An antibody Fv against a Methanofastidiosa thioredoxin family protein

A loop methionine, met by both antibody chains, marked this site on a thioredoxin family protein from Candidatus Methanofastidiosa. No binding was measured; all structures and outcomes came from a prediction model.

Target, possibly a single domain: MEFYGAECPTCKEMEKHLLKLKEVEGIEVTQFEVWHNSINQSIMMKYAKSRCMGVPFLFNKKNETFLCGLHDYESVKNWAKGVKE

Starting Fv: VH: QVQLVQSGAEVKKPGSSVKVSCKASGGSFSLYPTSWVRQAPGQGLEWMGGIALFLGATNYAQKFQGRVTITADESTSTAYMELSSLRSEDTAVYYCARSQRPLGADFHFAVWGQGTMVTVSS VL: QSVLTQPPSVSGAPGQRVTISCTGGNSNIEKIPSVHWYQQLPGAAPKLLIYGSSNRPSGVPDRFSGSQSGTSASLAITGLQADDEADYYCQSVDNVRQVAFFGGGTQLTVL

Predicted complex (target, then binder):
């Protein structure tokens, strides 16, 4: 899952990483816009609690790993594949 | 149209603590991070820390880690900054500030409180 | 971690253009519009002039503009007026650590 703001510059850069992840690794991340969608705000509050202060935020429900803020592509790929530290 | 109103000026002795309040009006409180920024006389702006209440998240500048505690009360729409072990170097104007982006960590401070002068002297 | 360097002072005559630089070594500055600018008049709280390196809030005159190239951001003021005499701060964010930091400030003098 990715939580993002439509006008958020760091989220736009993260989008480039998610597009590359889909094209190269075949992994698709479900995205939730939170700057203009109150339902998605409530969803983000559930998963980002005590983990992050805001977007962009990546969360894996299967293993509860997360990325807070804009990370490079390799970090995003490792997170998506479940690679530990 | 959010306004931030801070508590009044304080005079403190070295070694004591101060707690400054920042009340938000005219908008949703809990979705917006509130930051604290101080300015010593004749000096620049210095970010101290911030709180995102609905996320239960706080972050502090390393310089203040261990001396600053930032809290919030949703029912009164009020953020608090407490600074302990006060020294004369902590004499400054303390501001609260807020962005206008919900759940955003871009920290563009669009709204500022009026400032609270804290004077630390014997 | 991140340091923003501003000139301590700049000056200009009325009607002229001045620029204030803000240089950081943080790689996040290099790739995204992330620098904010504030004006602080004597005795007042700071006021947001520019956010996201180039966006102007409602009510800020268009003679204030911002730009970013690489690790450097710039605030430009055209048609300089006596009332522009103030301190100016740039500010950025470490997005991963979720902390903010300010430049040292620039004192603008209108001659």
């Amino acid at each position: 899952m990715e939580f993002y703001g439509a006008e958020c510059p760091t989220c736009k850069e993260m989008e480039k990483h998610l597009l590359k992840l889909k094209e190269v690794e075949g992994i698709e991340v479900t995205q939730f816009e939170v700057w203009h969608n109150s339902i998605n705000q409530s969803i983000m509050m559930k998963y980002a609690k005590s983990r992050c202060m805001g977007v962009p935020f990546l969360f894996n429900k299967k293993n509860e790993t997360f990325l807070c803020g804009l990370h490079d592509y390799e970090s995003v790929k490792n997170w998506a594949k479940g690679v530990k530290e | 149209q959010v306004q931030l109103v801070q508590s009044g000026a304080e005079v403190k002795k070295p070694g004591s603590s101060v707690k400054v309040s920042c009340k938000a009006s005219g908008g949703s409180f809990s979705l917006y991070p509130t930051s604290w920024v101080r300015q010593a006389p004749g000096q620049g702006l210095e970010w101290m820390g911030g709180i995102a209440l609905f996320l239960g998240a706080t972050n502090y500048a390393q310089k203040f880690q261990g001396r600053v505690t930032i809290t919030a009360d949703e029912s009164t729409s009020t953020a608090y900054m407490e600074l302990s072990s006060l020294r004369s170097e902590d004499t400054a104007v303390y501001y609260c500030a807020r962005s206008q982006r919900p759940l955003g960590a871009d920290f563009h401070f669009a709204v500022w409180g009026q400032g609270t002068m804290v004077t630390v002297s014997s | 971690q991140s340091v923003l360097t501003q000139p301590p002072s700049v000056s200009g005559a009325p009607g002229q253009r001045v620029t204030i630089s803000c240089t950081g070594g943080n790689s996040n500055i290099e790739k995204i519009p992330s620098v904010h600018w504030y004006q602080q008049l004597p005795g007042a709280a700071p006021k947001l002039l520019i956010y996201g390196s180039s966006n102007r809030p409602s009510g800020v005159p268009d003679r204030f503009s911002g730009s970013q190239s690489g690790t450097s951001a710039s605030l430009a003021i055209t048609g300089l007026q006596a009332d522009d005499e103030a301190d100016y701060y740039c500010q950025s964010v470490d997005n991963v650590r979720q902390v903010a930091f300010f430049g040292g400030g620039t004192q603008l003098t209108v001659l």

Numbering is sequential along each chain; H: and L: mark the antibody's heavy and light chains, and unprefixed residues are the target's. Each variant was compared with the working design, the best so far.

The first variant put leucine in place of H:Phe54 and glutamate in place of H:Leu55, both in CDR-H2. Both old residues lay on helical Met45, and H:Leu55 also met Ala48, Ser50 and Met53. Predicted affinity increased, and this became the working design. H:Glu55 formed a salt bridge with Lys49, perhaps offsetting the lost packing.

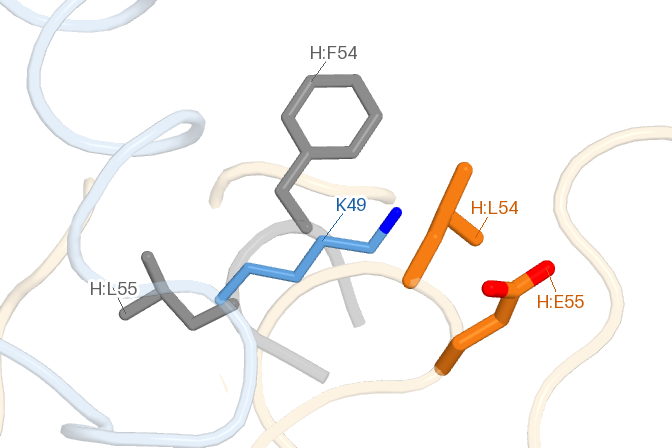
H:Leu54 and H:Glu55 near Lys49, with old side chains gray, new ones orange and target residues blue. Here and below, any dashes link polar atoms that lie close in one sampled model; only those that persist from model to model count as bonds in the text.

Next came isoleucine in place of H:Leu53, which rested on Met45 and Ala48, phenylalanine in place of H:Gly56, which grazed Ser50, and leucine in place of L:Val96, which grazed Cys68, Leu70 and His71. The score was essentially level, so nothing was kept. H:Ile53 lost contact while L:Leu96 settled on His71, possibly an even trade.

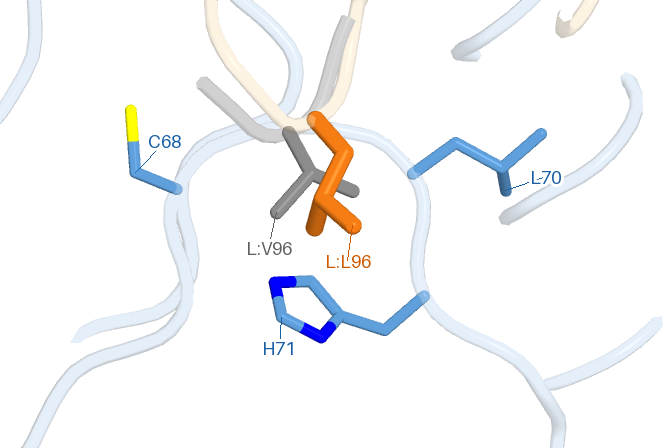
Leucine in place of L:Val96, with Cys68, Leu70 and His71.

Methionine went in place of H:Ala57, which sat against Ser50, Cys52 and Met53. This swap was predicted to be advantageous and was kept. The longer, flexible side chain also reached Arg51, probably covering the loop more fully.

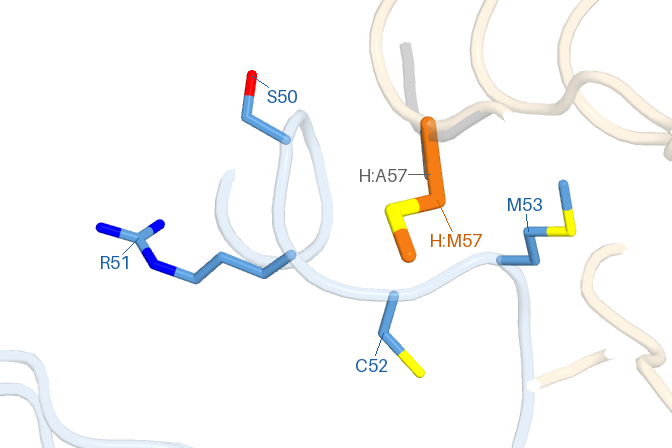
Methionine in place of H:Ala57, along Ser50 to Met53.

Asparagine in place of H:Gly56 came with phenylalanine in place of H:Met57 and isoleucine in place of H:Pro102. The old residues supplied, respectively, a backbone hydrogen bond to Ser50, that loop coverage, and contacts with Trp35 and Gln41. The variant was far inferior by the score and was dropped. No reliable binding arrangement emerged, leaving the cause unresolved.

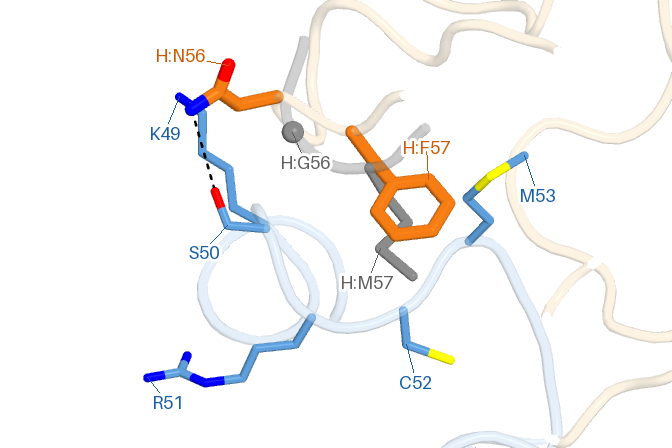
H:Asn56 and H:Phe57, with Lys49 to Met53.

Another variant had glycine in place of H:Ser30, which skimmed Met45, and aspartate in place of H:Gly56, the backbone partner of Ser50. The pair was expected to hurt and was set aside. H:Asp56 leaned on Lys49 without a salt bridge, while H:Leu31 left Met45 and L:Ile32 left Thr10 and Glu13, losses that may explain the result.

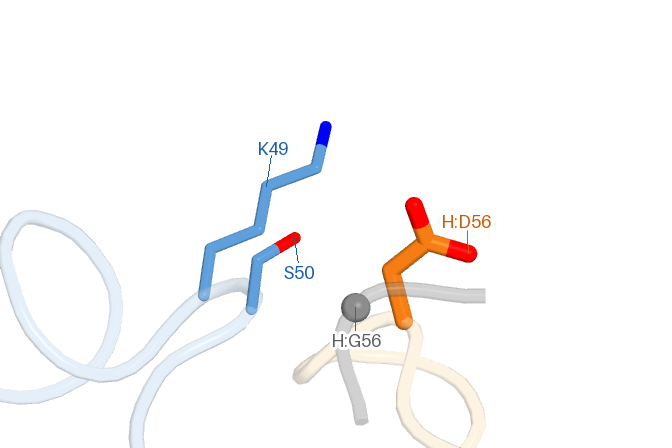
Aspartate in place of H:Gly56, with Lys49 and Ser50.

Valine was tried in place of L:Ser34, which had no stable target contact. Predicted affinity decreased, and serine stayed. Valine only brushed Pro9 and Thr10, and L:Ile32 lost Thr10, suggesting that the branched side chain disturbed CDR-L1.

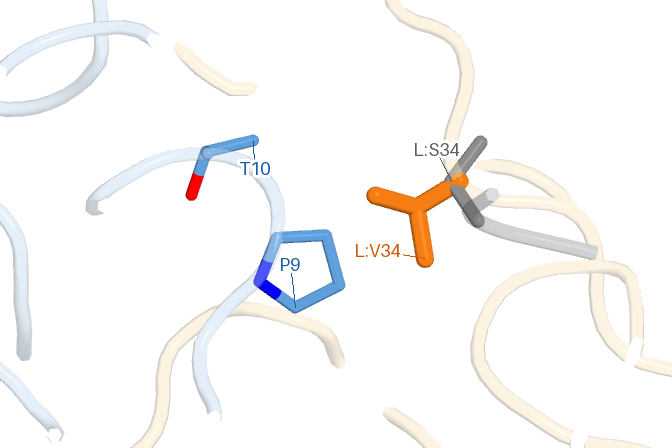
Valine in place of L:Ser34, with Pro9 and Thr10.

Asparagine in place of H:Ala52, which touched Met53, joined tryptophan in place of H:Arg101, which paired with Glu7 and lay on Trp35, and glycine in place of the noncontacting L:Glu30. The set was predicted to be damaging and was discarded. H:Asn52 hydrogen-bonded to the Met53 backbone and H:Trp101 met Pro9 and Trp35. However, the Fv shifted, losing the salt bridge and contacts with Gln41 and Met45, which probably outweighed those gains.

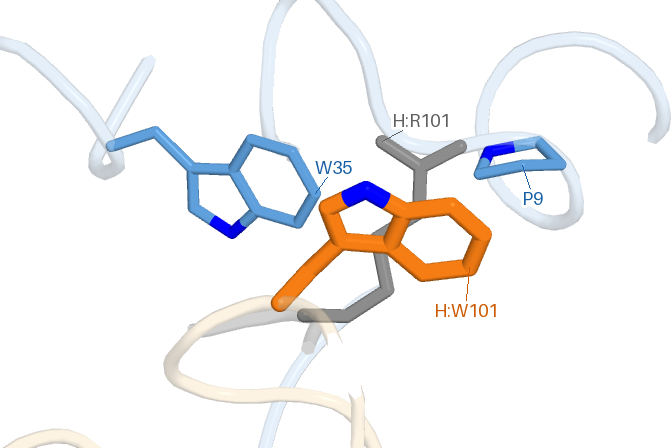
Tryptophan in place of H:Arg101, with Pro9 and Trp35.

Tyrosine in place of H:Thr58, at the fringe of Met53, was paired with leucine in place of L:Pro33, which rested on Pro9. This variant was inferior by the score and was not kept. L:Leu33 met Thr10, but the tyrosine found no partner and H:Asn59 lost Met53, a possible source of the penalty.

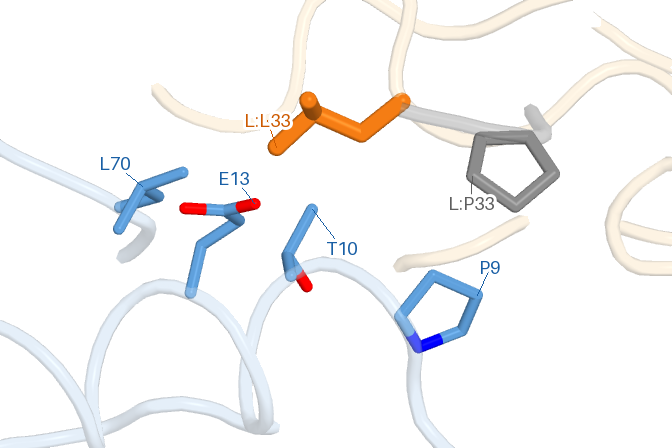
Leucine in place of L:Pro33, with Pro9, Thr10, Glu13 and Leu70.

Methionine went in place of H:Ile51, which grazed Met53, and phenylalanine in place of H:Gly56, still bonded to Ser50. Predicted affinity fell sharply, and both were dropped. The model found no dependable placement. H:Phe56 had been tolerated earlier, so H:Met51 or the changed surroundings, now including H:Met57, may have mattered.

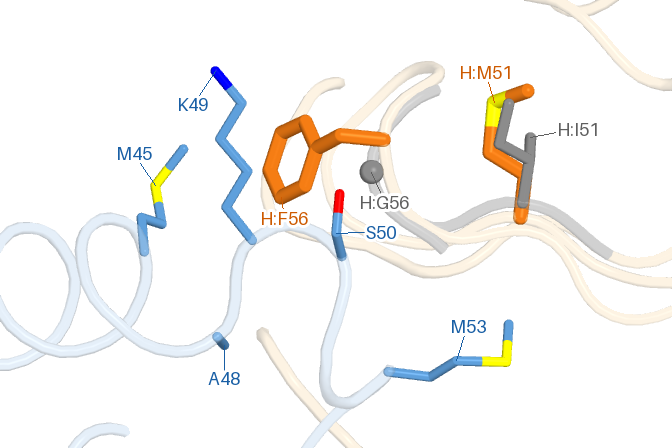
H:Met51 and H:Phe56, with Met45, Ala48, Lys49, Ser50 and Met53.

Isoleucine in place of H:Leu31, which lay on Gln41 and Met45, accompanied leucine in place of H:Arg101, the partner of Glu7 and Trp35, and valine in place of H:Leu103. That CDR-H3 leucine touched Val34, Gln41, Met44 and Met45 and bonded to the Val55 backbone. The swaps were expected to hurt and went no further. The Fv shifted, H:Ile31 disengaged, and the Glu7 pairing and Val55 bond disappeared. The shorter valine also missed Val34, perhaps filling its hydrophobic niche less well.

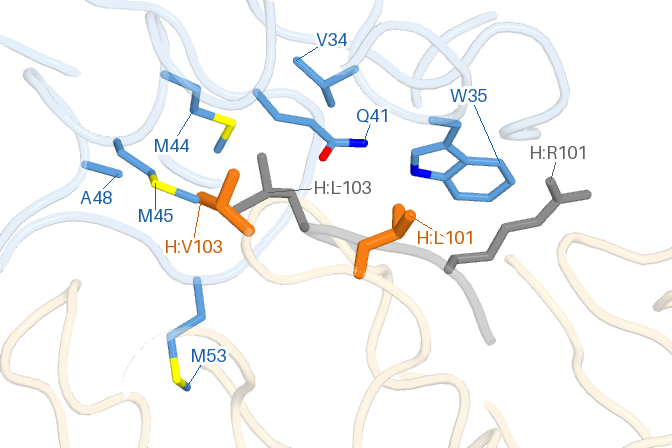
H:Leu101 and H:Val103, with Val34, Trp35, Gln41, Met44 and Met45.

The next variant had isoleucine in place of H:Pro33, leucine in place of H:Ala52 and aspartate in place of H:Gly104. The proline grazed Met53, the alanine rested on it, and the glycine skimmed Trp35, Gly54 and Val55. Superior by the score, this became the working design. H:Ile33 and H:Leu52 both pressed on Met53, the latter also reaching Met45, and H:Asp104 met Trp35. Better burial of the methionines is plausible, though no swap was isolated.

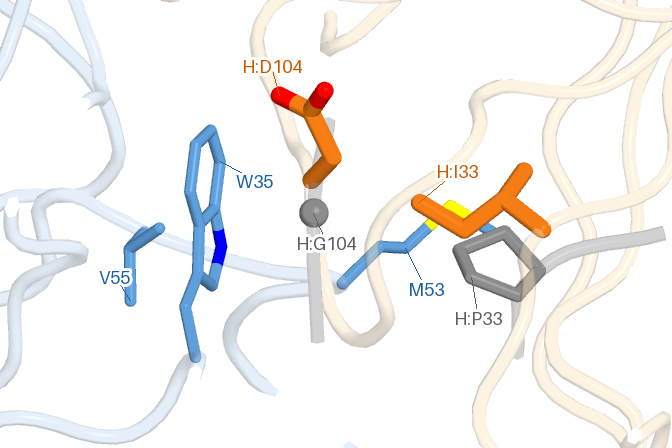
H:Ile33 and H:Asp104, with Trp35, Met53 and Val55.

Leucine returned in place of H:Glu55, which now lay on Met45 without its salt bridge, and went in place of L:Pro33, by then only grazing Thr10 and Leu70. The pair was expected to help and was carried forward. H:Leu55 covered Met45, Ala48 and Lys49, and L:Leu33 reached Leu70 and His71. Both swaps ran against earlier results, suggesting that their value depended on the surrounding interface.

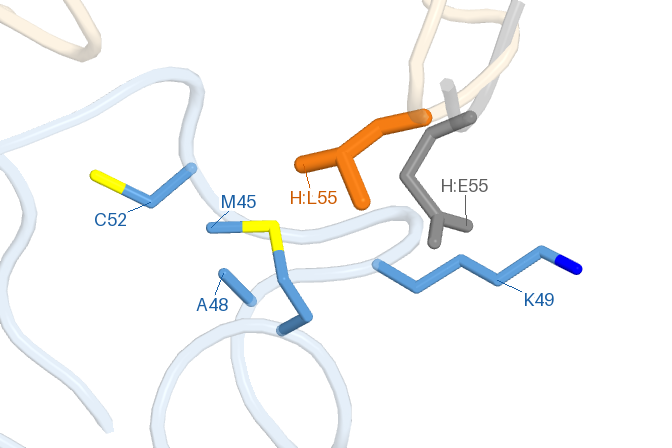
Leucine in place of H:Glu55, with Met45, Ala48, Lys49 and Cys52.

Histidine was put in place of H:Leu52, on Met53, and proline in place of L:Val96, at the edge of His71. The result was predicted to be severely damaging and was discarded. Histidine touched Met45 and Met53, but its polar ring may have suited them poorly. Proline may have distorted CDR-L3. Contacts with Val55, Thr10 and His71 were lost elsewhere.

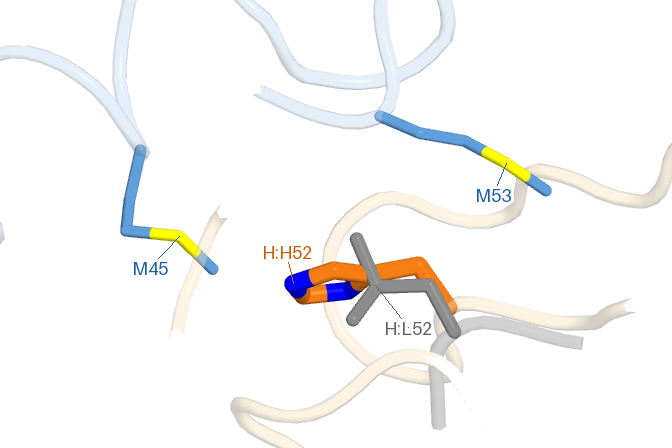
Histidine in place of H:Leu52, with Met45 and Met53.

Asparagine in place of H:Leu31 and isoleucine in place of L:Gly52 replaced residues that skimmed Gln41 and Pro9, respectively. With them came serine in place of L:Asn95, which touched Gly69 and His71 and bonded to the Leu70 backbone. Predicted affinity decreased, so none was kept. H:Asn31 disengaged, and serine retained the bond but lost Gly69. L:Ile52 met Pro9 and Thr10, possibly displacing L:Tyr51 and H:Asp106, which lost those contacts.

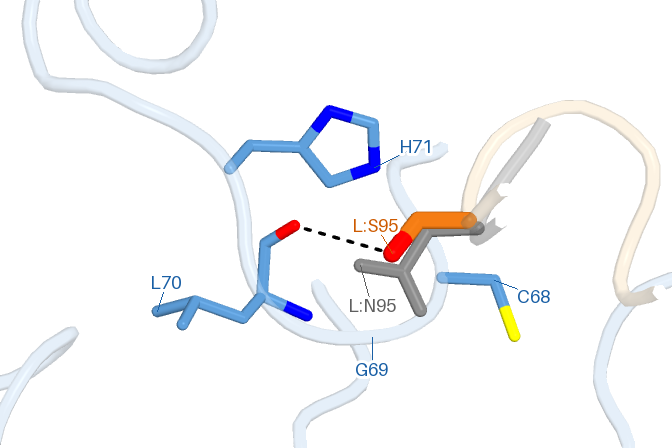
Serine in place of L:Asn95, with Cys68 to His71.

Threonine went in place of H:Leu31, still marginal at Gln41, and valine in place of H:Asp104, on Trp35. The swaps were predicted to be tolerated, without gain, and were not adopted. Threonine made no lasting contact, valine kept Trp35, and H:Arg101 lost its salt bridge. Neither that bridge nor the aspartate's charge therefore seemed essential.

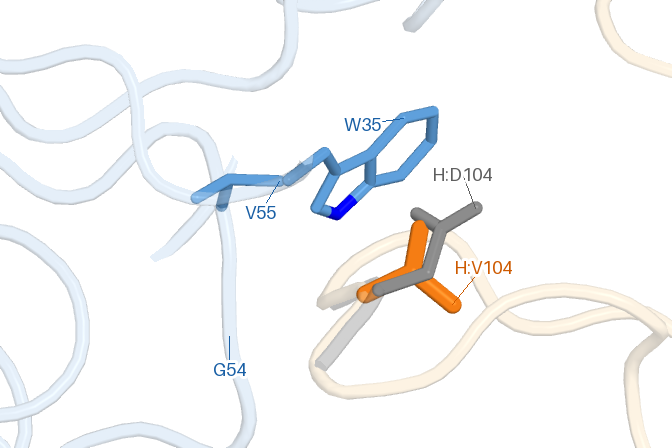
Valine in place of H:Asp104, with Trp35, Gly54 and Val55.

Phenylalanine in place of H:Asp106, which touched Thr10, came with tyrosine in place of H:Phe107, which lay on Met53. The variant was far inferior by the score and was dropped. Neither ring held a contact and H:Leu103 lost Gln41, suggesting that the extra bulk unsettled CDR-H3.

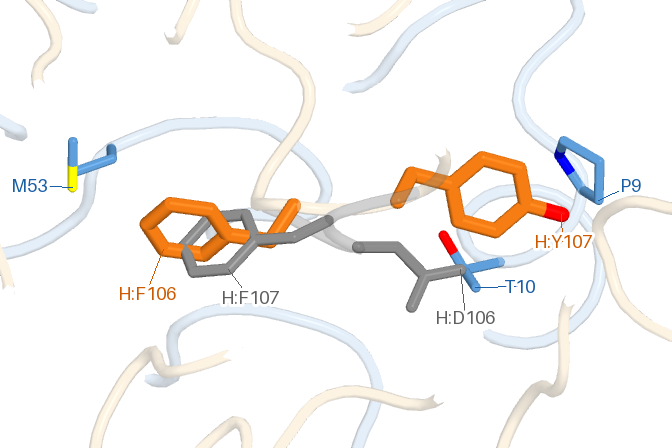
H:Phe106 and H:Tyr107, with Pro9, Thr10 and Met53.

Methionine in place of H:Leu31, near Gln41, was combined with tyrosine in place of H:Asp106, on Thr10. This was expected to hurt greatly and was not kept. Methionine engaged Gln41, and tyrosine met Thr10, Pro56, Gly69 and Leu70, bonding to the Leu70 backbone. Yet H:Arg101 lost Glu7, H:Leu103 lost Gln41 and L:Asn95 lost His71, so the ring may have fitted at other residues' expense.

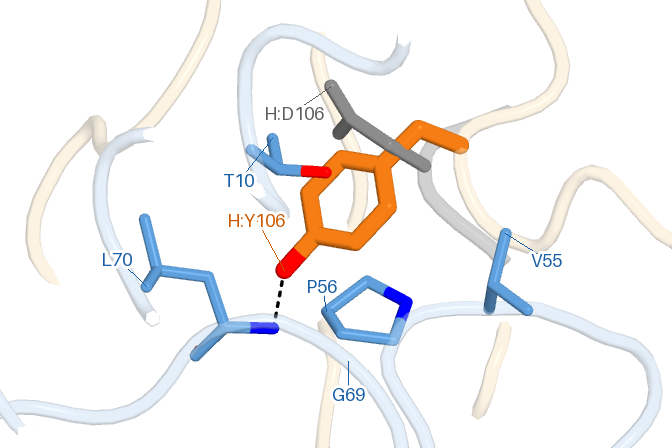
Tyrosine in place of H:Asp106, with Thr10, Val55, Pro56, Gly69 and Leu70.

The best design carried H:Ile33, H:Leu52, H:Leu54, H:Met57, H:Asp104 and L:Leu33, with the original H:Leu55 restored. Its interface was confidently modelled, and it was far superior to the start by the score.

Final Fv: VH: QVQLVQSGAEVKKPGSSVKVSCKASGGSFSLYITSWVRQAPGQGLEWMGGILLLLGMTNYAQKFQGRVTITADESTSTAYMELSSLRSEDTAVYYCARSQRPLDADFHFAVWGQGTMVTVSS VL: QSVLTQPPSVSGAPGQRVTISCTGGNSNIEKILSVHWYQQLPGAAPKLLIYGSSNRPSGVPDRFSGSQSGTSASLAITGLQADDEADYYCQSVDNVRQVAFFGGGTQLTVL

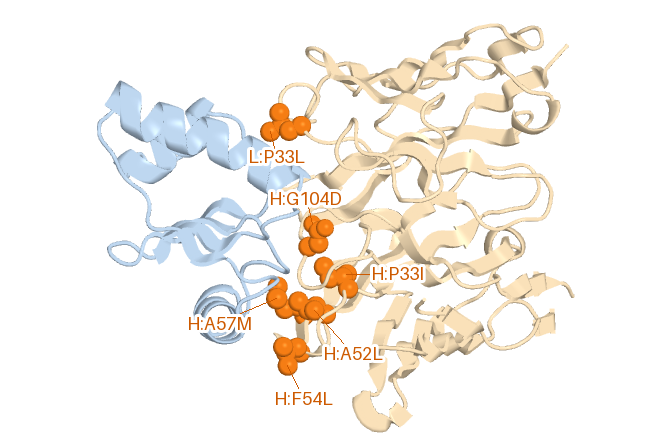
The final complex, target pale blue and binder pale orange, with changed side chains as orange spheres.

Overall, the predictions favored hydrophobic enclosure of Met53 by H:Ile33, H:Leu52, H:Met57 and H:Phe107, with only H:Met57 shown to help on its own. The Met45 helix took leucines at H:54, H:55 and H:103. Backbone hydrogen bonds anchored H:Pro102 to Trp35, H:Leu103 and H:Ala105 to Val55, L:Asn95 to Leu70, and L:Gln98 to Arg51 and Met53. H:Arg101 spanned Glu7 and Trp35, and L:Leu33 covered Leu70 and His71.

The predictions disfavored valine at L:34 and, in combined swaps, aromatic rings at H:106, polar residues at H:52 and shortening H:Leu103. No variant replacing H:Gly56 came out ahead. Added contacts tended to be favored when they extended the packing around Met53 and Met45, and disfavored when they came with losses along CDR-H3.